# Tuning a minibinder against an ArsR family regulator

The target is a bacterial transcriptional regulator of the ArsR family.

Target sequence: MDAAEAIAEKADIAADFMSGLANVHRLRILCELAQGERSVTAIIEATGIAQTSVSQHLAKLKKEGIVDFRREHRTLHYFIADPAVVDIMAILYTKFCKA

Starting minibinder: MTLEERGRRIARYAAARPGASVRTRLLEALEATDPDGEEGLMELLKQILADVIVDEDDDDEVVRRKLRRALRELEREDPEVYRALKRIADVIGA

The two are predicted to dock like this:
């Protein structure tokens, strides 16, 4: 099976994955996580996004395997769990943010 | 506001909306309650609930099952968070 046929078979899955990233708030959250593990509180403070919204975005990202957390008592330290997403964030930084 | 008080507020809001799906009741209760509370304790409780309701297509029994699973995971680890979550679970019949 060549690469074009393989991608066509997975197009729905790939589109869903890209849709998970295609949100301003989720991209801002991922920018914070690309710099290191962050608690929900740290993400809220850095982004200015309301707590309930941050929590819903993190739940969506976690369901998709993009982020996960390490629990320390009652604090959840989120990190990017999908290496492909780390690469995507680096590409976006180079394309849009490199000065 | 304490974690117990926050759990009671979420539970009261969800109890006031019996005609909607469980997911909708929990989502609207989370959105309606003040996010400014005790950040560490409320942070975990709200994140657990956000995870439980993340799938828009889940029916009520699936949501209840996810909530029961979360309760089992918390029972030994954090009795205070467990009690807050249990109050919410009782209101939605989980």
């Amino acid at each position: 099976m060549d690469a074009a046929e393989a991608i066509a078979e997975k197009a729905d899955i790939a589109a869903d994955f890209m849709s998970g990233l295609a949100n301003v708030h989720r991209l801002r959250i991922l920018c914070e996580l690309a710099q290191g593990e962050r608690s929900v509180t740290a993400i809220i403070e850095a982004t200015g996004i309301a707590q309930t919204s941050v929590s819903q975005h993190l739940a969506k990202l976690k369901k998709e395997g993009i982020v996960d957390f390490r629990r320390e008592h009652r604090t959840l330290h989120y990190f990017i769990a999908d290496p492909a997403v780390v690469d995507i964030m680096a590409i976006l930084y180079t394309k849009f943010c490199k000065a | 506001m304490t974690l117990e008080e926050r759990g009671r507020r979420i539970a009261r809001y969800a109890a006031a909306r019996p005609g909607a799906s469980v997911r909708t009741r929990l989502l609207e209760a989370l959105e309606a309650t003040d996010p400014d509370g005790e950040e560490g304790l409320m942070e975990l409780l709200k994140q657990i609930l956000a995870d439980v309701i993340v799938d828009e297509d889940d029916d009520d029994e699936v949501v209840r099952r996810k909530l029961r699973r979360a309760l089992r995971e918390l029972e030994r680890e954090d009795p205070e968070v467990y009690r807050a979550l249990k109050r919410i679970a009782d209101v939605i019949g989980a």

Every structure and change in binding described here is a computed prediction, not a measurement.

## E43D+L44S+K46H

Is E43D+L44S+K46H an upgrade?

Prediction: No, a downgrade. In the parent, our best design so far, E43 hydrogen-bonds to target T41, L44 rests against target R74 and L76, and K46 only grazes the target. The mutant cannot be placed reliably. Shorter side chains at binder positions 43 and 44 may fall short of their partners, though no substitution can be blamed individually.

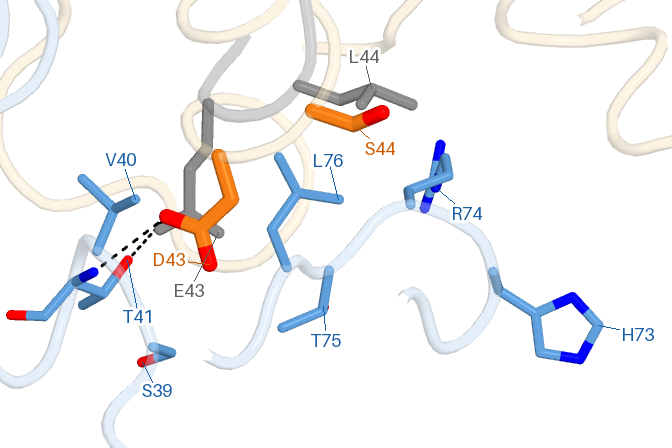
E43D and L44S near target T41, R74 and L76, with old side chains in gray, new ones in orange and target residues in blue. Throughout, dashed lines are the polar contacts of just the one model drawn; the text follows the consensus of the predictions, so the two can differ.

## E80R

Does E80R enhance binding to the target?

Prediction: No, binding is essentially unaltered. The binder's E80 forms a salt bridge with target R74, and arginine replaces that attraction with a like charge. New packing by binder L30 and K46 may offset the loss. The parent stays.

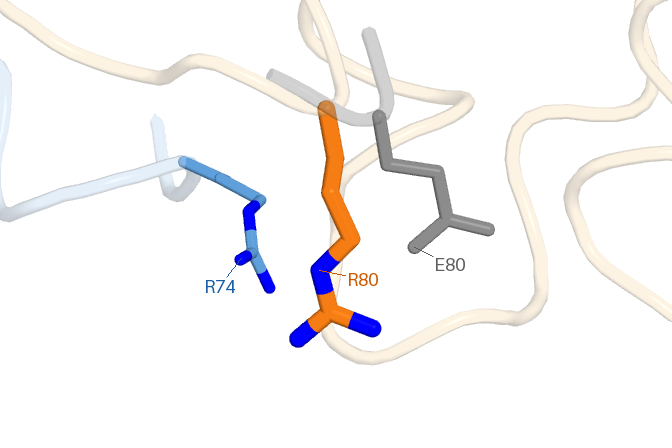
E80R beside target R74.

## D51E

If the binder carried D51E, would its binding get stronger?

Prediction: Yes, it would get stronger. D51, on the binder's third helix, hardly reaches target A59. Glutamate keeps the charge and adds a methylene group, and it settles against that alanine, so the extra reach probably explains the gain. This mutant becomes the parent.

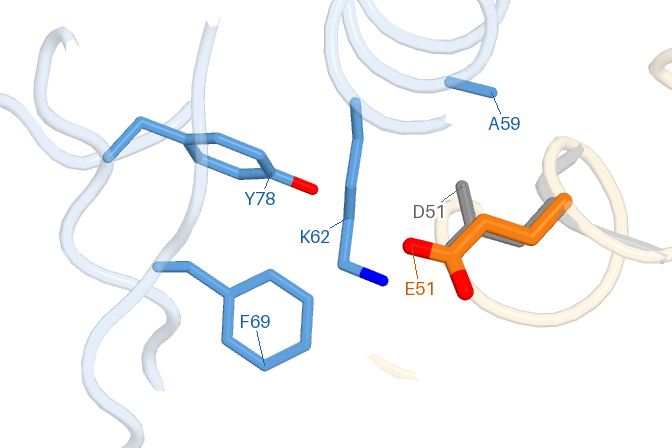
D51E near target A59 and K62.

## P35L+L44K

Does binding rise after P35L+L44K?

Prediction: No, it falls sharply. The parent's loop residue P35 lies against target Q51, and its L44 against target R74 and L76. The mutant has no dependable bound arrangement. Lysine would bring a positive charge next to an arginine, and losing proline may loosen the loop; either could be responsible.

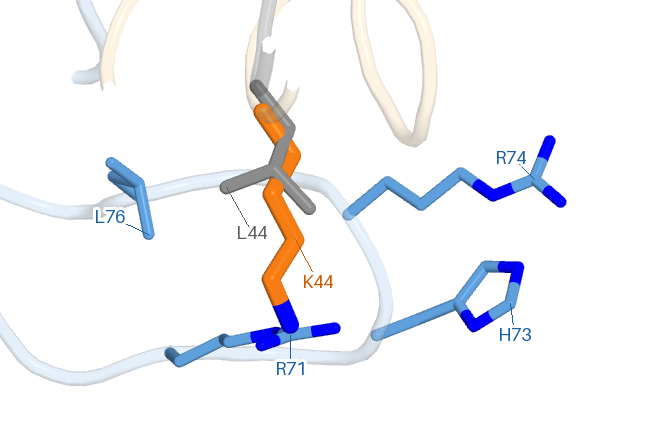
L44K near target R74 and L76, with the mutant overlaid on the parent's pose.

## L30K+E39N

Will L30K+E39N let the binder engage the target more strongly?

Prediction: No, less strongly. Binder L30 sits against target T52 and Q56, which lysine only skims. At binder position 39, a salt bridge to target R74 becomes a hydrogen bond from neutral asparagine. Binder Q47 also loses a hydrogen bond to target S55. Any of these could contribute.

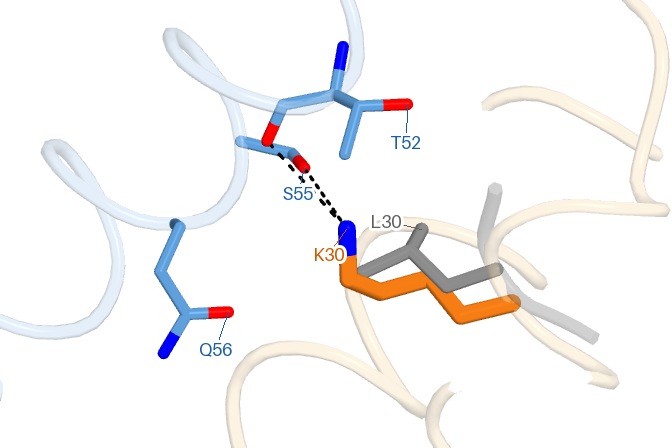
L30K beside target T52, S55 and Q56.

## K46H+K66R

Is K46H+K66R an upgrade?

Prediction: Yes, an upgrade. On the binder, H46 keeps the lysine's packing against target Q51 but drops its hydrogen bond, while position 66 has no lasting target contact either way. The gain may be indirect, since the binder's D34 now meets target Q51 and hydrogen-bonds to the side chain and backbone of target T52. Both substitutions carry forward.

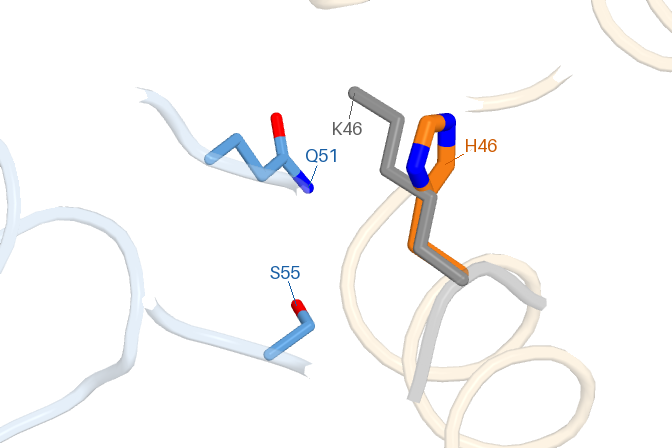
K46H beside target Q51 and S55.

## I88V

Does I88V enhance binding?

Prediction: No, it reduces binding. Neither residue at this spot in the binder's fifth helix holds on to the target, yet binder D34 loses its packing on target Q51 and its hydrogen bonds to target T52. Removing a methyl group may alter the binder's internal packing, but the contacts do not show how the effect travels.

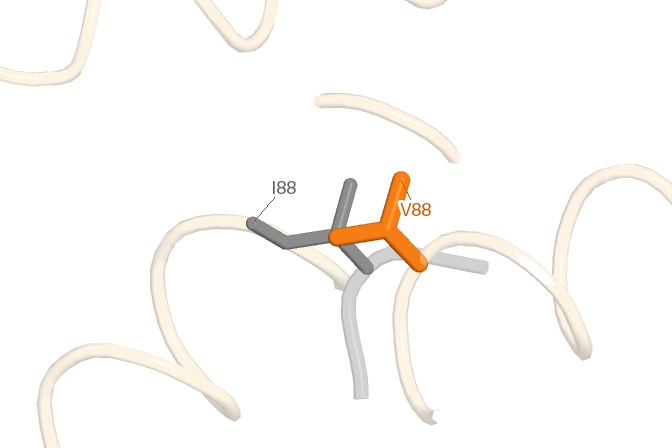
I88V, with no target residue close enough to draw.

## L41F+M42P

If the binder carried L41F+M42P, would its binding get stronger?

Prediction: No, binding would stay about the same. Neither loop position holds the target in the parent. In the mutant, F41 leans on target Q51 while P42 remains uninvolved. Binder D34, E43 and H46 gain hydrogen bonds, but D34 stops packing against target T52. With no net benefit, the parent stays.

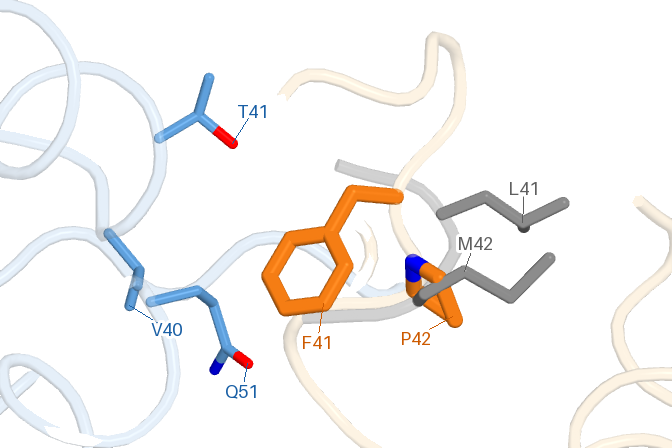
L41F and M42P near target V40, T41 and Q51, with the parent overlaid on the mutant's pose.

## E31A+L41F

Does binding rise after E31A+L41F?

Prediction: No, it falls. Binder E31 rests on target T52, which the shorter alanine scarcely reaches, and F41 now only brushes target R74. Binder L30 and D34 also lose hydrogen bonds to target T52. New contacts elsewhere, including a salt bridge from binder D78 to target R71, apparently do not compensate.

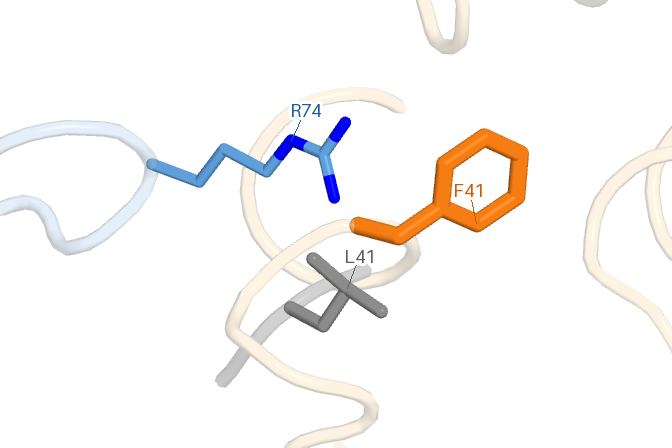
L41F near target R74, with the parent overlaid on the mutant's pose.

## D34N+I53H

Will D34N+I53H let the binder engage the target more strongly?

Prediction: No, far less strongly. The parent's D34 hydrogen-bonds to target T52, and its I53 lies against target Q56. Neither replacement keeps a stable contact, and binder L30, E31 and P35 lose interactions with the same target helix. Asparagine is a weaker hydrogen-bond acceptor than aspartate, and histidine is more polar than isoleucine, so both could contribute.

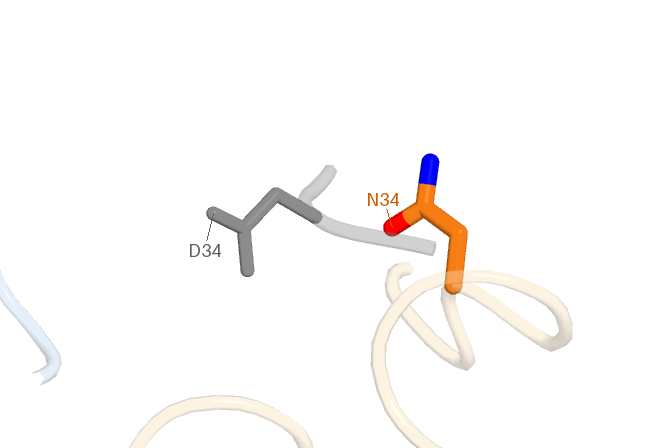
D34N, with the parent overlaid on the mutant's pose and no target residue close enough to draw.

## A14V+L41F+R87P

Is A14V+L41F+R87P an upgrade?

Prediction: No, a major downgrade. None of these binder positions makes a lasting target contact before or after, but the pose shifts, and binder L30 and D34 lose hydrogen bonds to target T52. Proline may disrupt the binder's fifth helix, or valine may crowd its first. The contacts alone cannot identify the cause.

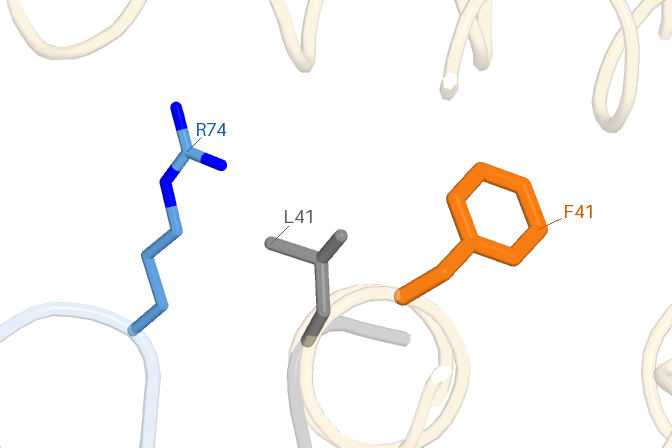
L41F near target R74.

## E43T+Q47M+E51Y

Does E43T+Q47M+E51Y enhance binding?

Prediction: No, it greatly reduces binding. In the parent, E43 hydrogen-bonds to target T41 and the backbone of target L76, Q47 hydrogen-bonds to target S55 and Y78, and E51 forms a salt bridge with target K62. No convincing complex emerges for the mutant. Threonine is shorter, methionine is a poor hydrogen bonder and tyrosine is uncharged, so this polar network probably unravels.

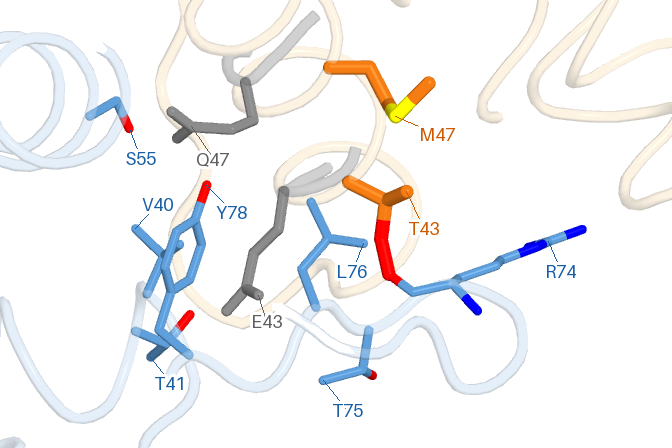
Q47M and E43T among target T41, S55, L76 and Y78.

## E31T+E43W+D55W

If the binder carried E31T+E43W+D55W, would its binding get stronger?

Prediction: No, it would weaken severely instead. The mutant gives up three acidic residues: E31 against target T52, E43 at target V40 and T41, and D55, which pairs with target K63. Where it would sit is uncertain. Bulky, neutral tryptophans seem poor stand-ins for these carboxylates, although their separate effects are unknown.

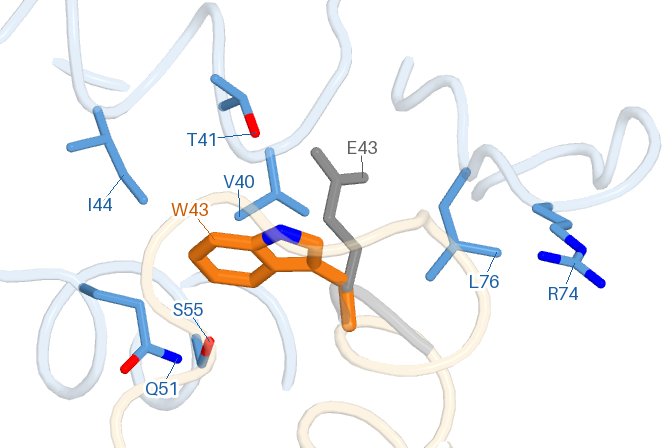
E43W near target V40, T41 and L76.

## G40Y+A50S

Does binding rise after G40Y+A50S?

Prediction: No, it falls steeply. Tyrosine turns the binder's glancing G40 contact into packing against target T41, I44 and Q51. Binder S50 keeps alanine's contacts with target S55 and Q56, while binder D34 stops packing on target Q51. These changes hardly explain so large a drop. The loop may need glycine's flexibility, or serine's hydroxyl may be costly to bury.

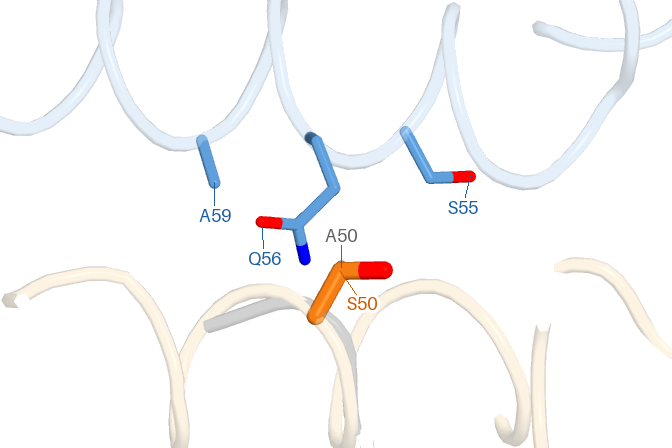
A50S beside target S55, Q56 and A59.

## Q47D+E77R

Will Q47D+E77R let the binder engage the target more strongly?

Prediction: No, much less strongly. Binder Q47 nestles among target S55, L76 and Y78, while binder E77 forms a salt bridge with target R71. The mutant has no trustworthy placement. Aspartate is shorter than glutamine and lacks its donor group, and arginine would be expected to repel target R71.

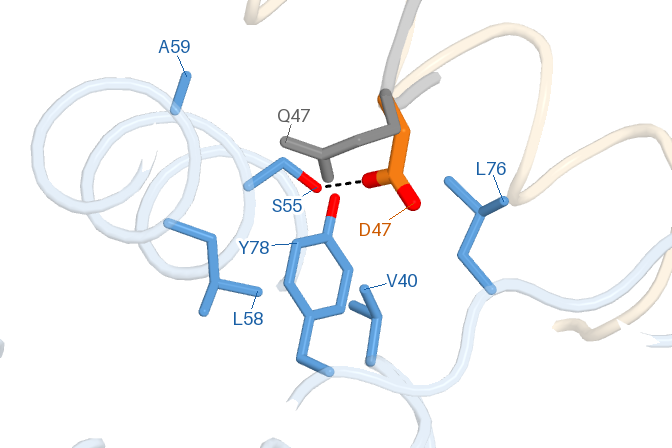
Q47D among target S55, L76 and Y78.

## L41F+L45P+I92L

Is L41F+L45P+I92L an upgrade?

Prediction: Yes, an upgrade. None of these positions holds the target in the parent, and afterward only the binder's F41 grazes target Q51. Binder E43 gains a hydrogen bond to the backbone of target V40, while binder Q47 loses one to target Y78. That trade does not clearly explain the gain, and L41F has accompanied better, worse and unchanged outcomes. Proline near the start of the binder's third helix might adjust its seating. All three substitutions are kept.

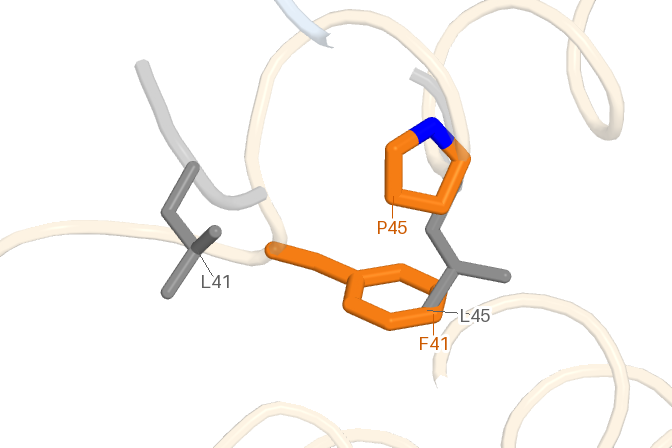
L41F and L45P, with the parent overlaid on the mutant's pose and no target residue close enough to draw.

## The final design

The best design carries L41F+L45P+K46H+D51E+K66R+I92L. It is predicted to bind far better than the starting minibinder, with a confidently modelled interface.

Final sequence: MTLEERGRRIARYAAARPGASVRTRLLEALEATDPDGEEGFMELPHQILAEVIVDEDDDDEVVRRRLRRALRELEREDPEVYRALKRIADVLGA

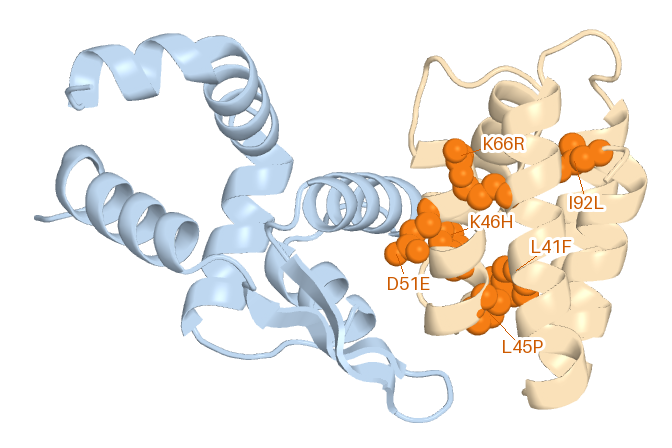
The final complex, with the target in pale blue, the binder in pale orange and side chains that differ from the start as orange spheres.

## What this target wants

The predictions favor an interface centered on the binder's third helix. It needs long polar side chains at binder E43, for target T41 and the nearby backbone, and at binder Q47, for target S55. Binder L44 supplies nonpolar packing against target R71 and R74, while binder A50, I53 and V54 cover the target helix from S55 to K60. Much of this evidence comes from combined substitutions, so individual requirements remain inferences.

Around target Q51 and T52, the favored arrangement is packing from binder L30, E31 and P35, with hydrogen bonds from binder D34 and H46. Acidic residues suit the target's basic ones: binder E51 pairs with target K62, binder D55 with target K63, binder E77 with target R71, and binder D78 and E80 with target R74. Glutamate beats aspartate at binder position 51, whereas position 80 tolerates even a reversed charge.

The predictions argue against shortening or bulking up binder E43, giving up binder L44 or Q47, and loosening the hold on target T52. They also caution against assuming that residues away from the interface are free to change, since even the binder's modest I88V substitution is predicted to weaken binding.